# Learning a binder interface on a thioesterase-like domain

The target is the thioesterase putative domain-containing protein from Paludibacterium paludis.

Target sequence: MGAIIRHAGPDRLILDAPLAPNLNHHGTLFGGSGAALAILAAWSLVHVRLADEGLVADLVIQRHAMEYEKPVAKAVTVEAMLLQEGAWPGFLRMLERKGRARIAVLAVLLEEGEVRGRLSGEFVAMKKSEK

Starting design: HSDEELQAEFTAEMLKAEQAFEQALSNGEDPEEAWEQLKEDVREVLKETKEKGGFSPEIEILAKGFFSVFASIGGEDLIKPQSEFEDILDEFLH

In silico complex, binder last:
Amino acid sequence: MGAIIRHAGPDRLILDAPLAPNLNHHGTLFGGSGAALAILAAWSLVHVRLADEGLVADLVIQRHAMEYEKPVAKAVTVEAMLLQEGAWPGFLRMLERKGRARIAVLAVLLEEGEVRGRLSGEFVAMKKSEK
Amino acid sequence: HSDEELQAEFTAEMLKAEQAFEQALSNGEDPEEAWEQLKEDVREVLKETKEKGGFSPEIEILAKGFFSVFASIGGEDLIKPQSEFEDILDEFLH
């Protein structure tokens, strides 16, 4: 039907999405629904990681690129991760010093363990109380 | 009933709202009217969610993630802060 959070941790965020509400009459998970689910997973990952640091920030995806490699015919799993784990300390320092920082993320759409689509994106985090 | 069922229903309804907004823009509808309709759709989803079981931490995460999705769709020509949706969500969190 829709999506559920299967796992929420700092290293990974995983959503499970049944096929029916994510397909239209086009028969595949292309376009908006796939991108929306990938962005949702990536946003949630960054949110959870910030919460683990004791931080709350506004997160906006500044840009993204979504590639569909193969059709999705069944339920899909969406997994999100940082593009580079090593970028996280610099991201935190910039957020603290400037109140604003960017972090690159990756999300993959998996069907039975096989990658069907990929999103790469960049979030901007902004500290709330500095406004 | 269960939080997983509520999560699934919530995300399905939010995806419908997102798709309707994209369709309206694709059809050349007035972007400001489409944005106001999206806010109304979101308010209805949040109302139904509260009535059916309320806002678990997982559902709050999912809601805020969708607000980021909506903000990204607007682009430079229709700059809409996700804070408008967070304000709407706050109406249902007491």
């Amino acid at each position: 039907m829709g999506a559920i959070i299967r796992h929420a941790g700092p290293d990974r965020l995983i959503l499970d999405a049944p096929l029916a509400p994510n397909l239209n009459h086009h028969g595949t998970l292309f376009g908006g629904s796939g991108a929306a689910l990938a962005i949702l997973a990536a946003w949630s990952l960054v949110h959870v990681r910030l919460a683990d640091e004791g931080l709350v920030a506004d997160l906006v995806i500044q840009r993204h690129a979504m590639e569909y490699e193969k059709p999705v015919a069944k339920a899909v799993t969406v997994e999100a991760m940082l593009l580079q784990e090593g970028a996280w300390p610099g991201f935190l320092r910039m957020l603290e010093r400037k109140g604003r920082a960017r972090i690159a993320v990756l999300a993959v759409l998996l069907e039975e363990g096989e990658v069907r689509g990929r999103l790469s994106g960049e979030f901007v985090a902004m500290k709330k109380s500095e406004k | 009933h269960s939080d997983e069922e509520l999560q699934a229903e919530f995300t399905a309804e939010m995806l419908k709202a997102e798709q309707a907004f994209e369709q309206a823009l694709s059809n050349g509808e007035d972007p400001e009217e489409a944005w106001e309709q999206l806010k109304e759709d979101v308010r209805e989803v949040l109302k139904e969610t509260k009535e059916k079981g309320g806002f678990s931490p997982e559902i709050e995460i999912l809601a805020k993630g969708f607000f980021s999705v909506f903000a990204s769709i607007g682009g430079e020509d229709l700059i809409k802060p996700q804070s408008e949706f967070e304000d709407i969500l706050d109406e249902f969190l007491h």

Every structure and every binding outcome described here is a computer prediction, not a laboratory measurement.

## Helices 1 and 3 beside the target's first strand

Weaker or stronger: the binder with E58→L and L62→R, both on helix 3?

Result: Weaker, by a large predicted margin, so the starting design stays as the reference. In it, the binder's E58 lies against the target's I5, and the binder's L62 fills the space between the target's I5 and L40. The changed design has no reliable modelled placement, so its new contacts can't be read. A likely reason is that R62 brings a positive charge to a spot lined by greasy side chains. The two changes came together, so the share due to L58 is unknown.

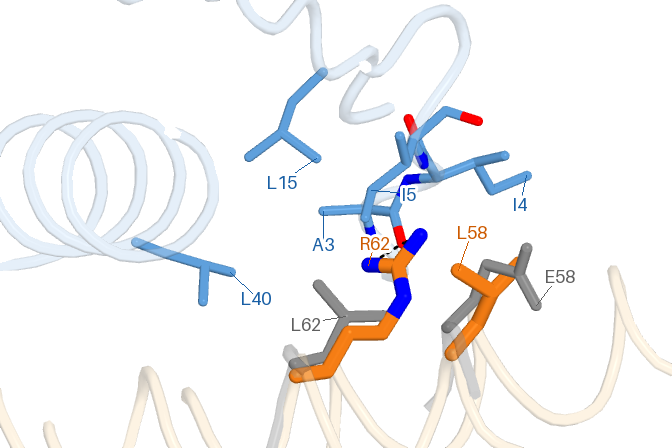
The binder's E58→L and L62→R near the target's A3, I4, I5, L15 and L40, with old side chains in gray, new ones in orange and target residues in blue. In every panel, a dashed line is a polar contact in that particular model; the text goes by what most predictions agree on, which may be fewer bonds.

Would the variant with E4→N on helix 1 and F66→Y on helix 3 be preferred over the reference for engaging the target?

Result: No, the reference is predicted to bind better. The binder's E4 rests on the target's I4 and forms a salt bridge with the target's R6. N4 keeps the first contact but, being uncharged, cannot keep the second, which probably costs something. Y66 still packs against the target's L40, as F66 does. Elsewhere, the binder's Q82 loses its hydrogen bond to the backbone of the target's L59. The design doesn't show how the loss divides between the two changes.

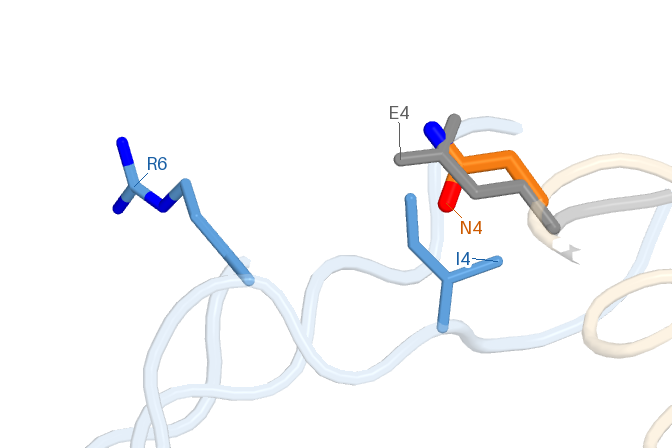
The binder's E4→N near the target's I4 and R6.

Is binding to the target preserved, improved, or reduced following A8→Q on helix 1 and E58→K on helix 3?

Result: Improved, according to the prediction, and both changes carry forward into a new reference. The binder's A8 touches the target's G2 and shares a backbone-to-backbone hydrogen bond with it. Q8 gives up that bond, but its longer side chain covers the target's I4 as well as G2. K58 stays against the target's I5 and adds a side-chain hydrogen bond to that residue's backbone. The binder's I79 also comes to rest on the target's M126. The added reach of both side chains plausibly helps, though neither was tried alone.

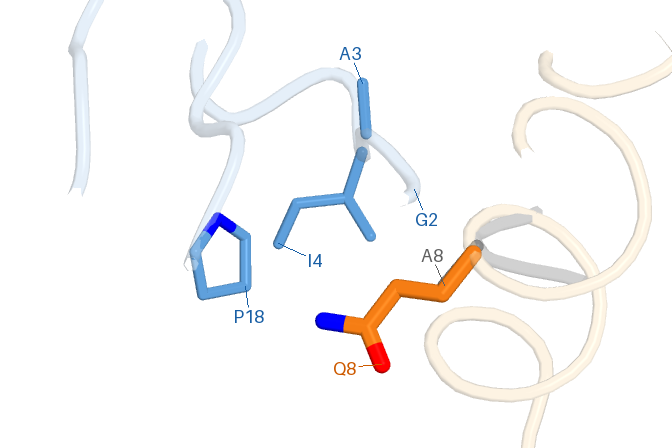
The binder's A8→Q near the target's G2, A3, I4 and P18.

Is the variant with Q8→E on helix 1 and L78→G in a loop predicted to strengthen or weaken binding to the target?

Result: Neither; predicted binding stays about the same, and the reference is kept. E8 touches the target's G2 and I4 just as Q8 does. G78 has no side chain to replace the contact L78 makes with the target's V60. The unchanged outcome suggests that this loop contact matters little, unless the two changes offset each other.

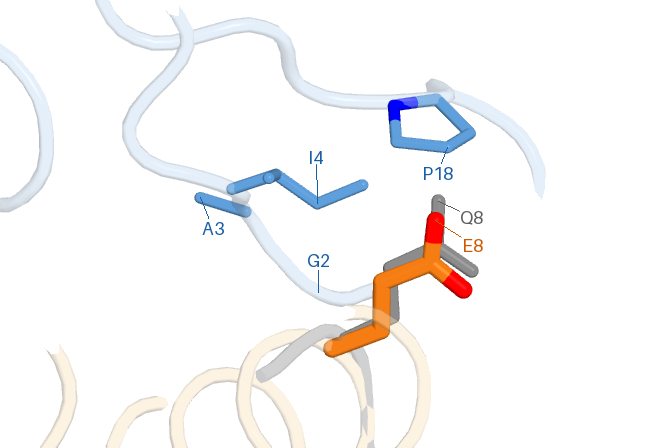
The binder's Q8→E near the target's G2, A3, I4 and P18.

## The middle of helices 3 and 1

Weaker or stronger: the binder with S68→F and V69→I, neighbors on helix 3?

Result: Stronger, as predicted, and both changes join the reference. The binder's S68 touches the target's W43 and hydrogen-bonds to the backbone of I61. F68 gives up that bond but spreads over the target's I39, W43, L59, V60, I61 and F123. I69 keeps V69's contacts with the target's A36 and I39 and adds L40. Some contacts made by the binder's I61, L78 and I79 disappear. The likely gain is a large aromatic ring covering a mostly greasy surface, with I69 possibly helping.

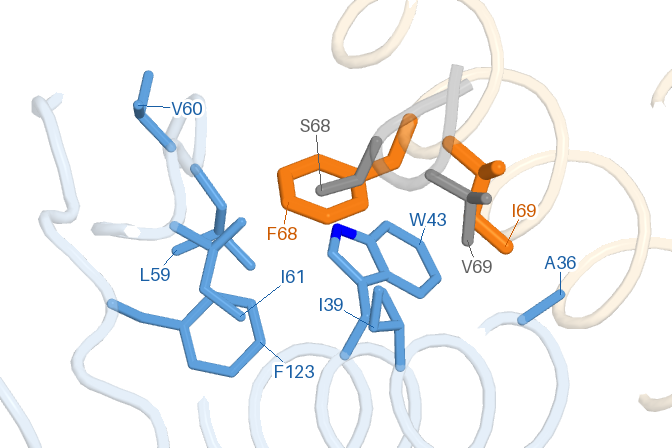
The binder's S68→F and V69→I near the target's A36, I39, W43, L59, V60, I61 and F123.

Would the variant with T11→I and L15→F, both on helix 1, be preferred over the reference for engaging the target?

Result: No, the reference is predicted to bind far better. The binder's T11 packs on the target's A3 and hydrogen-bonds to its backbone. I11 keeps the packing, but its hydrocarbon side chain cannot make the bond. F15 gains ground, covering the target's M1, A36 and L37 where L15 makes only slight contact. The binder's I69 loses its hold on the target's I39. The missing hydrogen bond is a plausible cost, but it hardly accounts for so large a drop, and the pair leaves F15's own effect open.

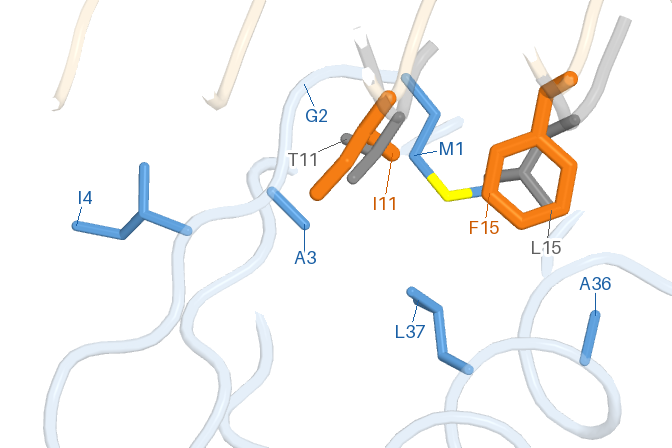
The binder's T11→I and L15→F near the target's M1, G2, A3, I4, A36 and L37.

Is binding to the target preserved, improved, or reduced following A12→S and L15→M on helix 1 with S72→E on helix 3?

Result: Preserved, by prediction, and the reference stands. The binder's A12 packs on the target's M1, while S12 hydrogen-bonds to the backbone of M1 and G2. M15 reaches M1 and A36 more firmly than L15 does, and E72 touches the target's I61, where S72 has no steady contact. Against this, the binder's F66 moves from the target's L40 to M1, and I69 lets go of I39 and L40. Gains near the target's first residues may be offset by losses on its helices.

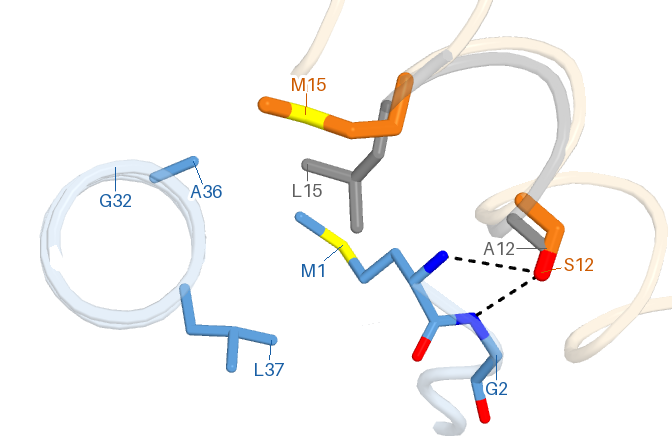
The binder's A12→S and L15→M near the target's M1, G2, G32, A36 and L37.

## Along helix 3, with the start of helix 1

Is the variant with K58→R and L62→V, both on helix 3, predicted to strengthen or weaken binding to the target?

Result: Predicted to weaken it greatly, leaving the reference in place. The binder's K58 holds the target's I5 by packing and by a hydrogen bond to its backbone, while L62 packs on I5 and L40. No trustworthy placement emerges for the changed design, so the contacts can't explain the result. R58 keeps the positive charge and V62 stays greasy but is smaller. A poorer fill at position 62 is one possible cause, not an established one.

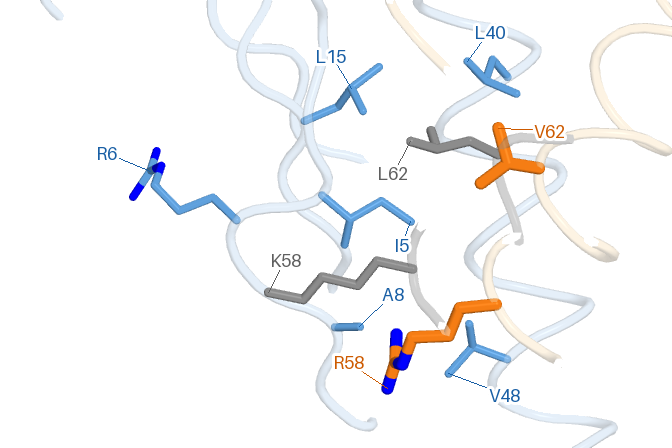
The binder's K58→R and L62→V near the target's I5, R6, A8, L15, L40 and V48.

Weaker or stronger: the binder with K64→F and F66→L, both on helix 3?

Result: Weaker, with a large predicted loss, so neither change is kept. F64 still packs on the target's W43 and adds H47. L66, however, only grazes the target's L40, which F66 covers properly. The binder's L62 also loses L40, its I69 loses I39, and K58's hydrogen bond shifts from the backbone of the target's I5 to that of R6. Swapping the aromatic ring at 66 for a smaller side chain may loosen this region, though F64 could share the blame.

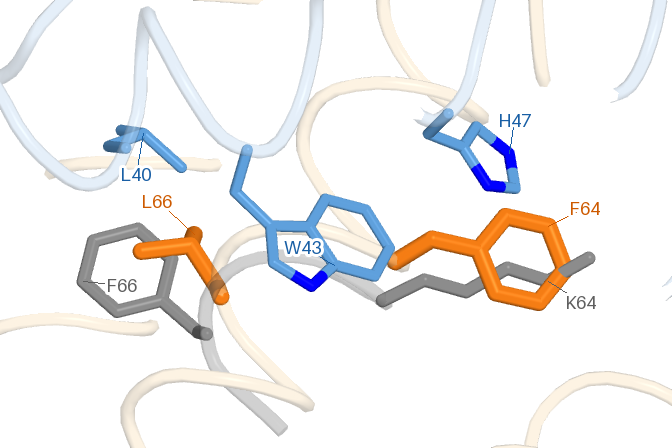
The binder's K64→F and F66→L near the target's L40, W43 and H47.

Would the variant with Q19→L on helix 1 and K64→I on helix 3 be preferred over the reference for engaging the target?

Result: No, the reference is predicted to bind better. The binder's Q19 hydrogen-bonds to the target's S33. L19 has no polar group to do so and only brushes the target's T28. I64 packs on the target's W43, as K64 does, so its listed contact shows no cost. The lost hydrogen bond is the visible difference, but K64→I may still contribute.

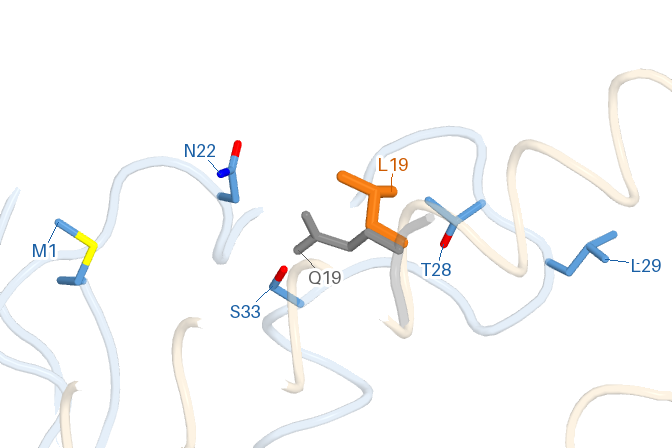
The binder's Q19→L near the target's M1, N22, T28, L29 and S33.

Is binding to the target preserved, improved, or reduced following Q7→W on helix 1 and G65→L on helix 3?

Result: Reduced, and strongly so in the prediction; the reference holds. The binder's Q7 packs on the target's I4 and hydrogen-bonds to the backbone of I5. Its G65 sits close to the target's L40 and W43 with only slight contact. Both replacements are much bulkier, and the model finds no dependable placement for the result. Crowding is a reasonable guess, but it can't be assigned to either position.

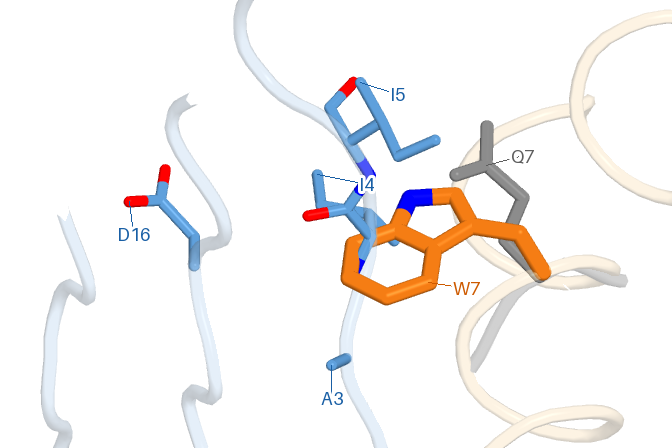
The binder's Q7→W, laid onto the earlier design's pose, near the target's A3, I4, I5 and D16.

Is the variant with K64→Y and F68→L, both on helix 3, predicted to strengthen or weaken binding to the target?

Result: Predicted to weaken it by a wide margin, so the reference is unchanged. The binder's K64 packs on the target's W43, and F68 covers I39, W43, L59, V60, I61 and F123. The changed design again lacks a reliable placement. L68 is greasy but smaller and not aromatic, so it probably covers less of that broad patch. The part played by Y64 can't be separated.

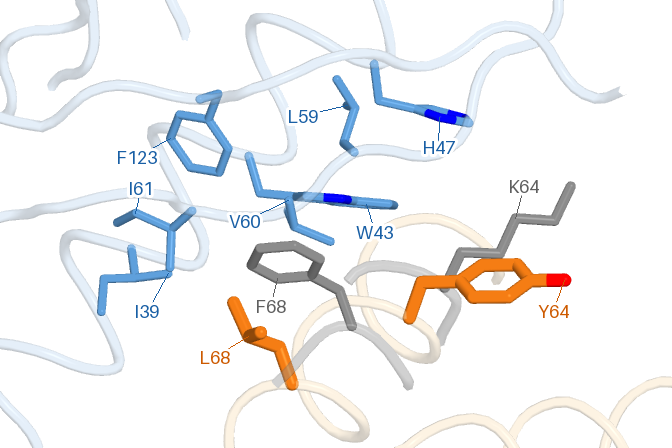
The binder's K64→Y and F68→L near the target's I39, W43, H47, L59, V60, I61 and F123.

Weaker or stronger: the binder with K58→P and I61→Q, both on helix 3?

Result: Weaker, and heavily so by prediction; both changes are dropped. P58 only grazes the target's I5 and cannot replace K58's side-chain hydrogen bond to that residue's backbone. Q61 stays on I5, as I61 does, but puts a polar group there. New contacts from the binder's T11, L15 and S72 don't make up for this. Proline also tends to disturb helices, a likely problem here, though the two changes remain tied together.

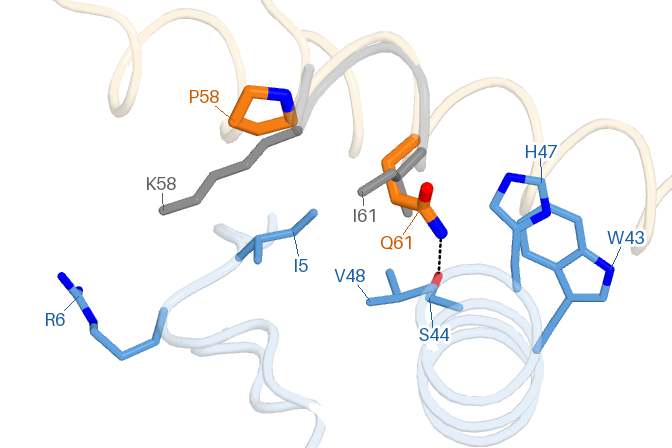
The binder's K58→P and I61→Q near the target's I5, R6, W43, S44, H47 and V48.

Would the variant with E4→Q on helix 1 and K58→S on helix 3 be preferred over the reference for engaging the target?

Result: No, the reference is predicted to bind better. Q4 packs on the target's I4, as E4 does, but has no charge to offer the nearby R6. S58 is short: it barely reaches the target's I5 and loses the hydrogen bond K58 makes to its backbone. That loss is the clearest one in the contacts, although Q4 may add to it.

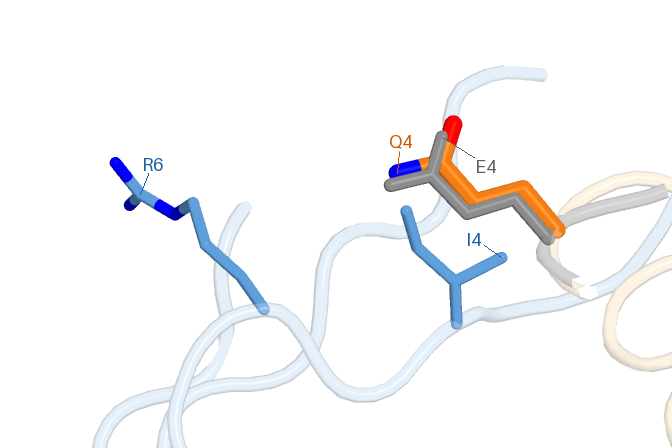
The binder's E4→Q near the target's I4 and R6.

## The far half of helix 1 and the core of helix 3

Is binding to the target preserved, improved, or reduced following L15→W, E18→A and Q19→L, all on helix 1?

Result: Improved, in the prediction, and all three changes enter the reference. The binder's L15 makes only slight contact with the target's A36 and L37. W15 packs on the target's M1, G32, S33 and A36 and hydrogen-bonds to S33. L19 gives up Q19's own bond to S33 and barely meets F30, while position 18 has no steady contact before or after. The contacts point to W15's large side chain as the likely source of the gain, but the three changes were not separated.

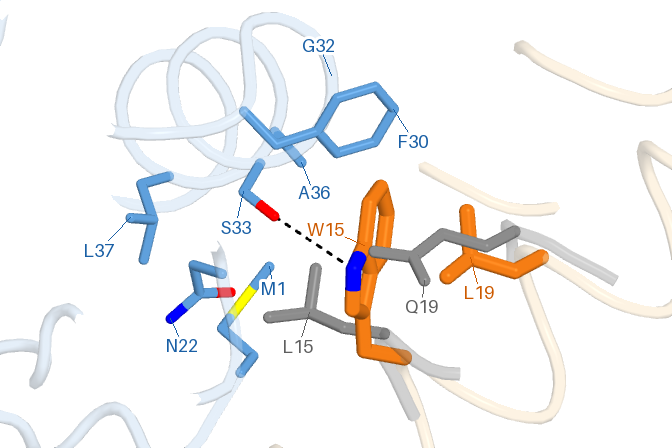
The binder's L15→W and Q19→L near the target's M1, N22, F30, G32, S33, A36 and L37.

Is the variant with Q8→E on helix 1 and L62→F on helix 3 predicted to strengthen or weaken binding to the target?

Result: Predicted to weaken it, so the reference remains. E8 keeps Q8's contacts with the target's G2 and I4. F62 turns from the target's L40 toward A3, I4 and L15 while still touching I5. The binder's E4 loses its salt bridge with the target's R6, and I79 loses D58 and M126. The larger F62 may disturb its surroundings, but E8 could also take part.

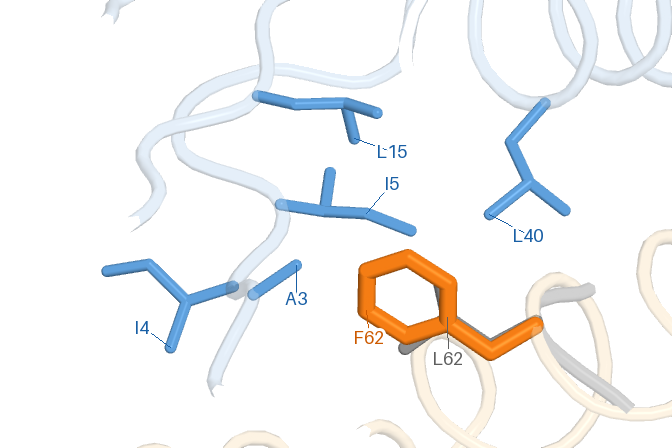
The binder's L62→F near the target's A3, I4, I5, L15 and L40.

Weaker or stronger: the binder with I61→V and F66→Y, both on helix 3?

Result: Weaker, by a large predicted margin, and the reference is kept. V61 touches the target's I5 and S44, as I61 does, and adds H47 and V48. Y66 stays on the target's M1. Losses appear elsewhere: the binder's I69 leaves A36, and I79 leaves D58 and M126. The contacts at the changed positions don't explain the size of the drop.

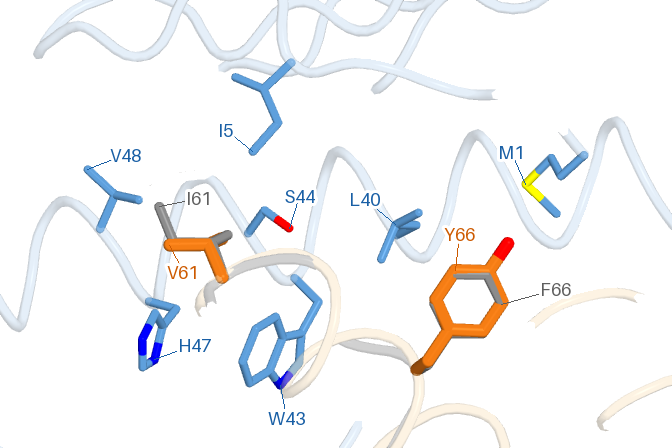
The binder's I61→V and F66→Y near the target's M1, I5, L40, W43, S44, H47 and V48.

Would the variant with T11→P and W15→R, both on helix 1, be preferred over the reference for engaging the target?

Result: No, the reference is predicted to bind far better. The binder's T11 hydrogen-bonds to the backbone of the target's G2 and A3, and W15 packs on M1, G32, S33 and A36. The changed design has no dependable placement. P11 cannot supply the side-chain hydrogen bonds, and R15 replaces an aromatic ring with a charge. Either could be damaging, and the pair doesn't tell them apart.

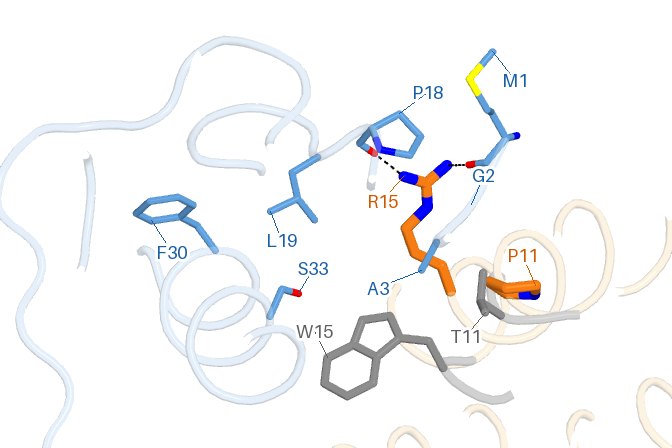
The binder's T11→P and W15→R near the target's M1, G2, A3, P18, L19, F30 and S33.

Is binding to the target preserved, improved, or reduced following K64→E and I69→R, both on helix 3?

Result: Reduced, with a large predicted loss, so the reference stays. E64 touches the target's W43 and H47, so it does not lose contact. R69 barely reaches A36, whereas I69 packs on both A36 and L40. The binder's W15 also loses its hydrogen bond to the target's S33. Placing a charge at a greasy contact is the likeliest cause, with the reversed charge at 64 a possible second.

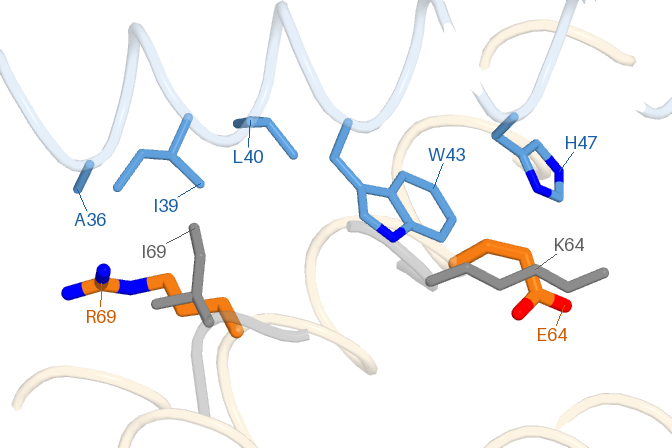
The binder's K64→E and I69→R near the target's A36, I39, L40, W43 and H47.

## The whole interface

The best design overall is the last reference, which carries A8→Q, L15→W, E18→A, Q19→L, E58→K, S68→F and V69→I. It is predicted to bind far better than the starting design.

Final design: HSDEELQQEFTAEMWKAALAFEQALSNGEDPEEAWEQLKEDVREVLKETKEKGGFSPKIEILAKGFFFIFASIGGEDLIKPQSEFEDILDEFLH

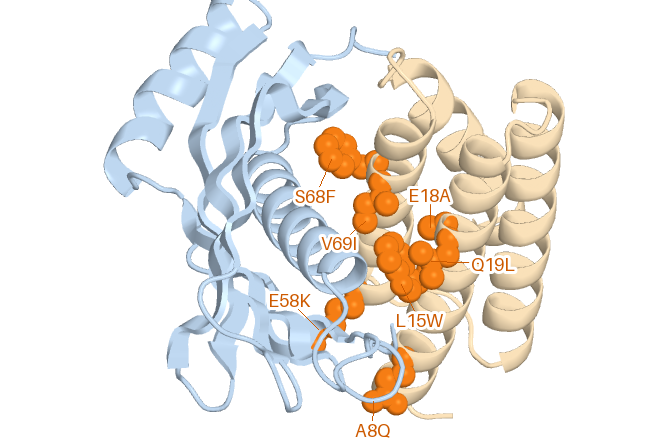
The whole final complex, with the target in pale blue, the binder in pale orange and the side chains that differ from the start shown as orange spheres.

## What this target wants from a binder

The predictions favor a greasy helix 3 laid across the target's helices and strands. Position 68 favors a broad aromatic side chain: F68 arrived with a gain, and the design with L68 fared far worse. Position 69 suits isoleucine, while arginine there came with a large loss. Leucine at 62 and isoleucine at 61 are best left alone, since every design that replaced either one was weaker. F66 also looks worth keeping, as both tyrosine and leucine appeared only in weaker designs.

On helix 1, tryptophan at 15 is the favored choice for the target's M1, G32, S33 and A36. T11 should keep its hydrogen-bonding side chain near the target's first residues. A negative charge at 4 suits the target's R6, and both neutral replacements came in weaker designs.

Lysine is the best choice seen at 58, where it reaches the backbone of the target's I5. Lysine at 64 is also favored, though the contacts don't show why: phenylalanine, isoleucine, tyrosine and glutamate all kept company with losses. Position 8 seems more tolerant, since glutamate there once left predicted binding unchanged.

The things to avoid are charges in the greasy core, proline within the helices, and extra bulk at tight spots such as 7 and 65. All of this keeps some doubt, because every design changed at least two positions at once.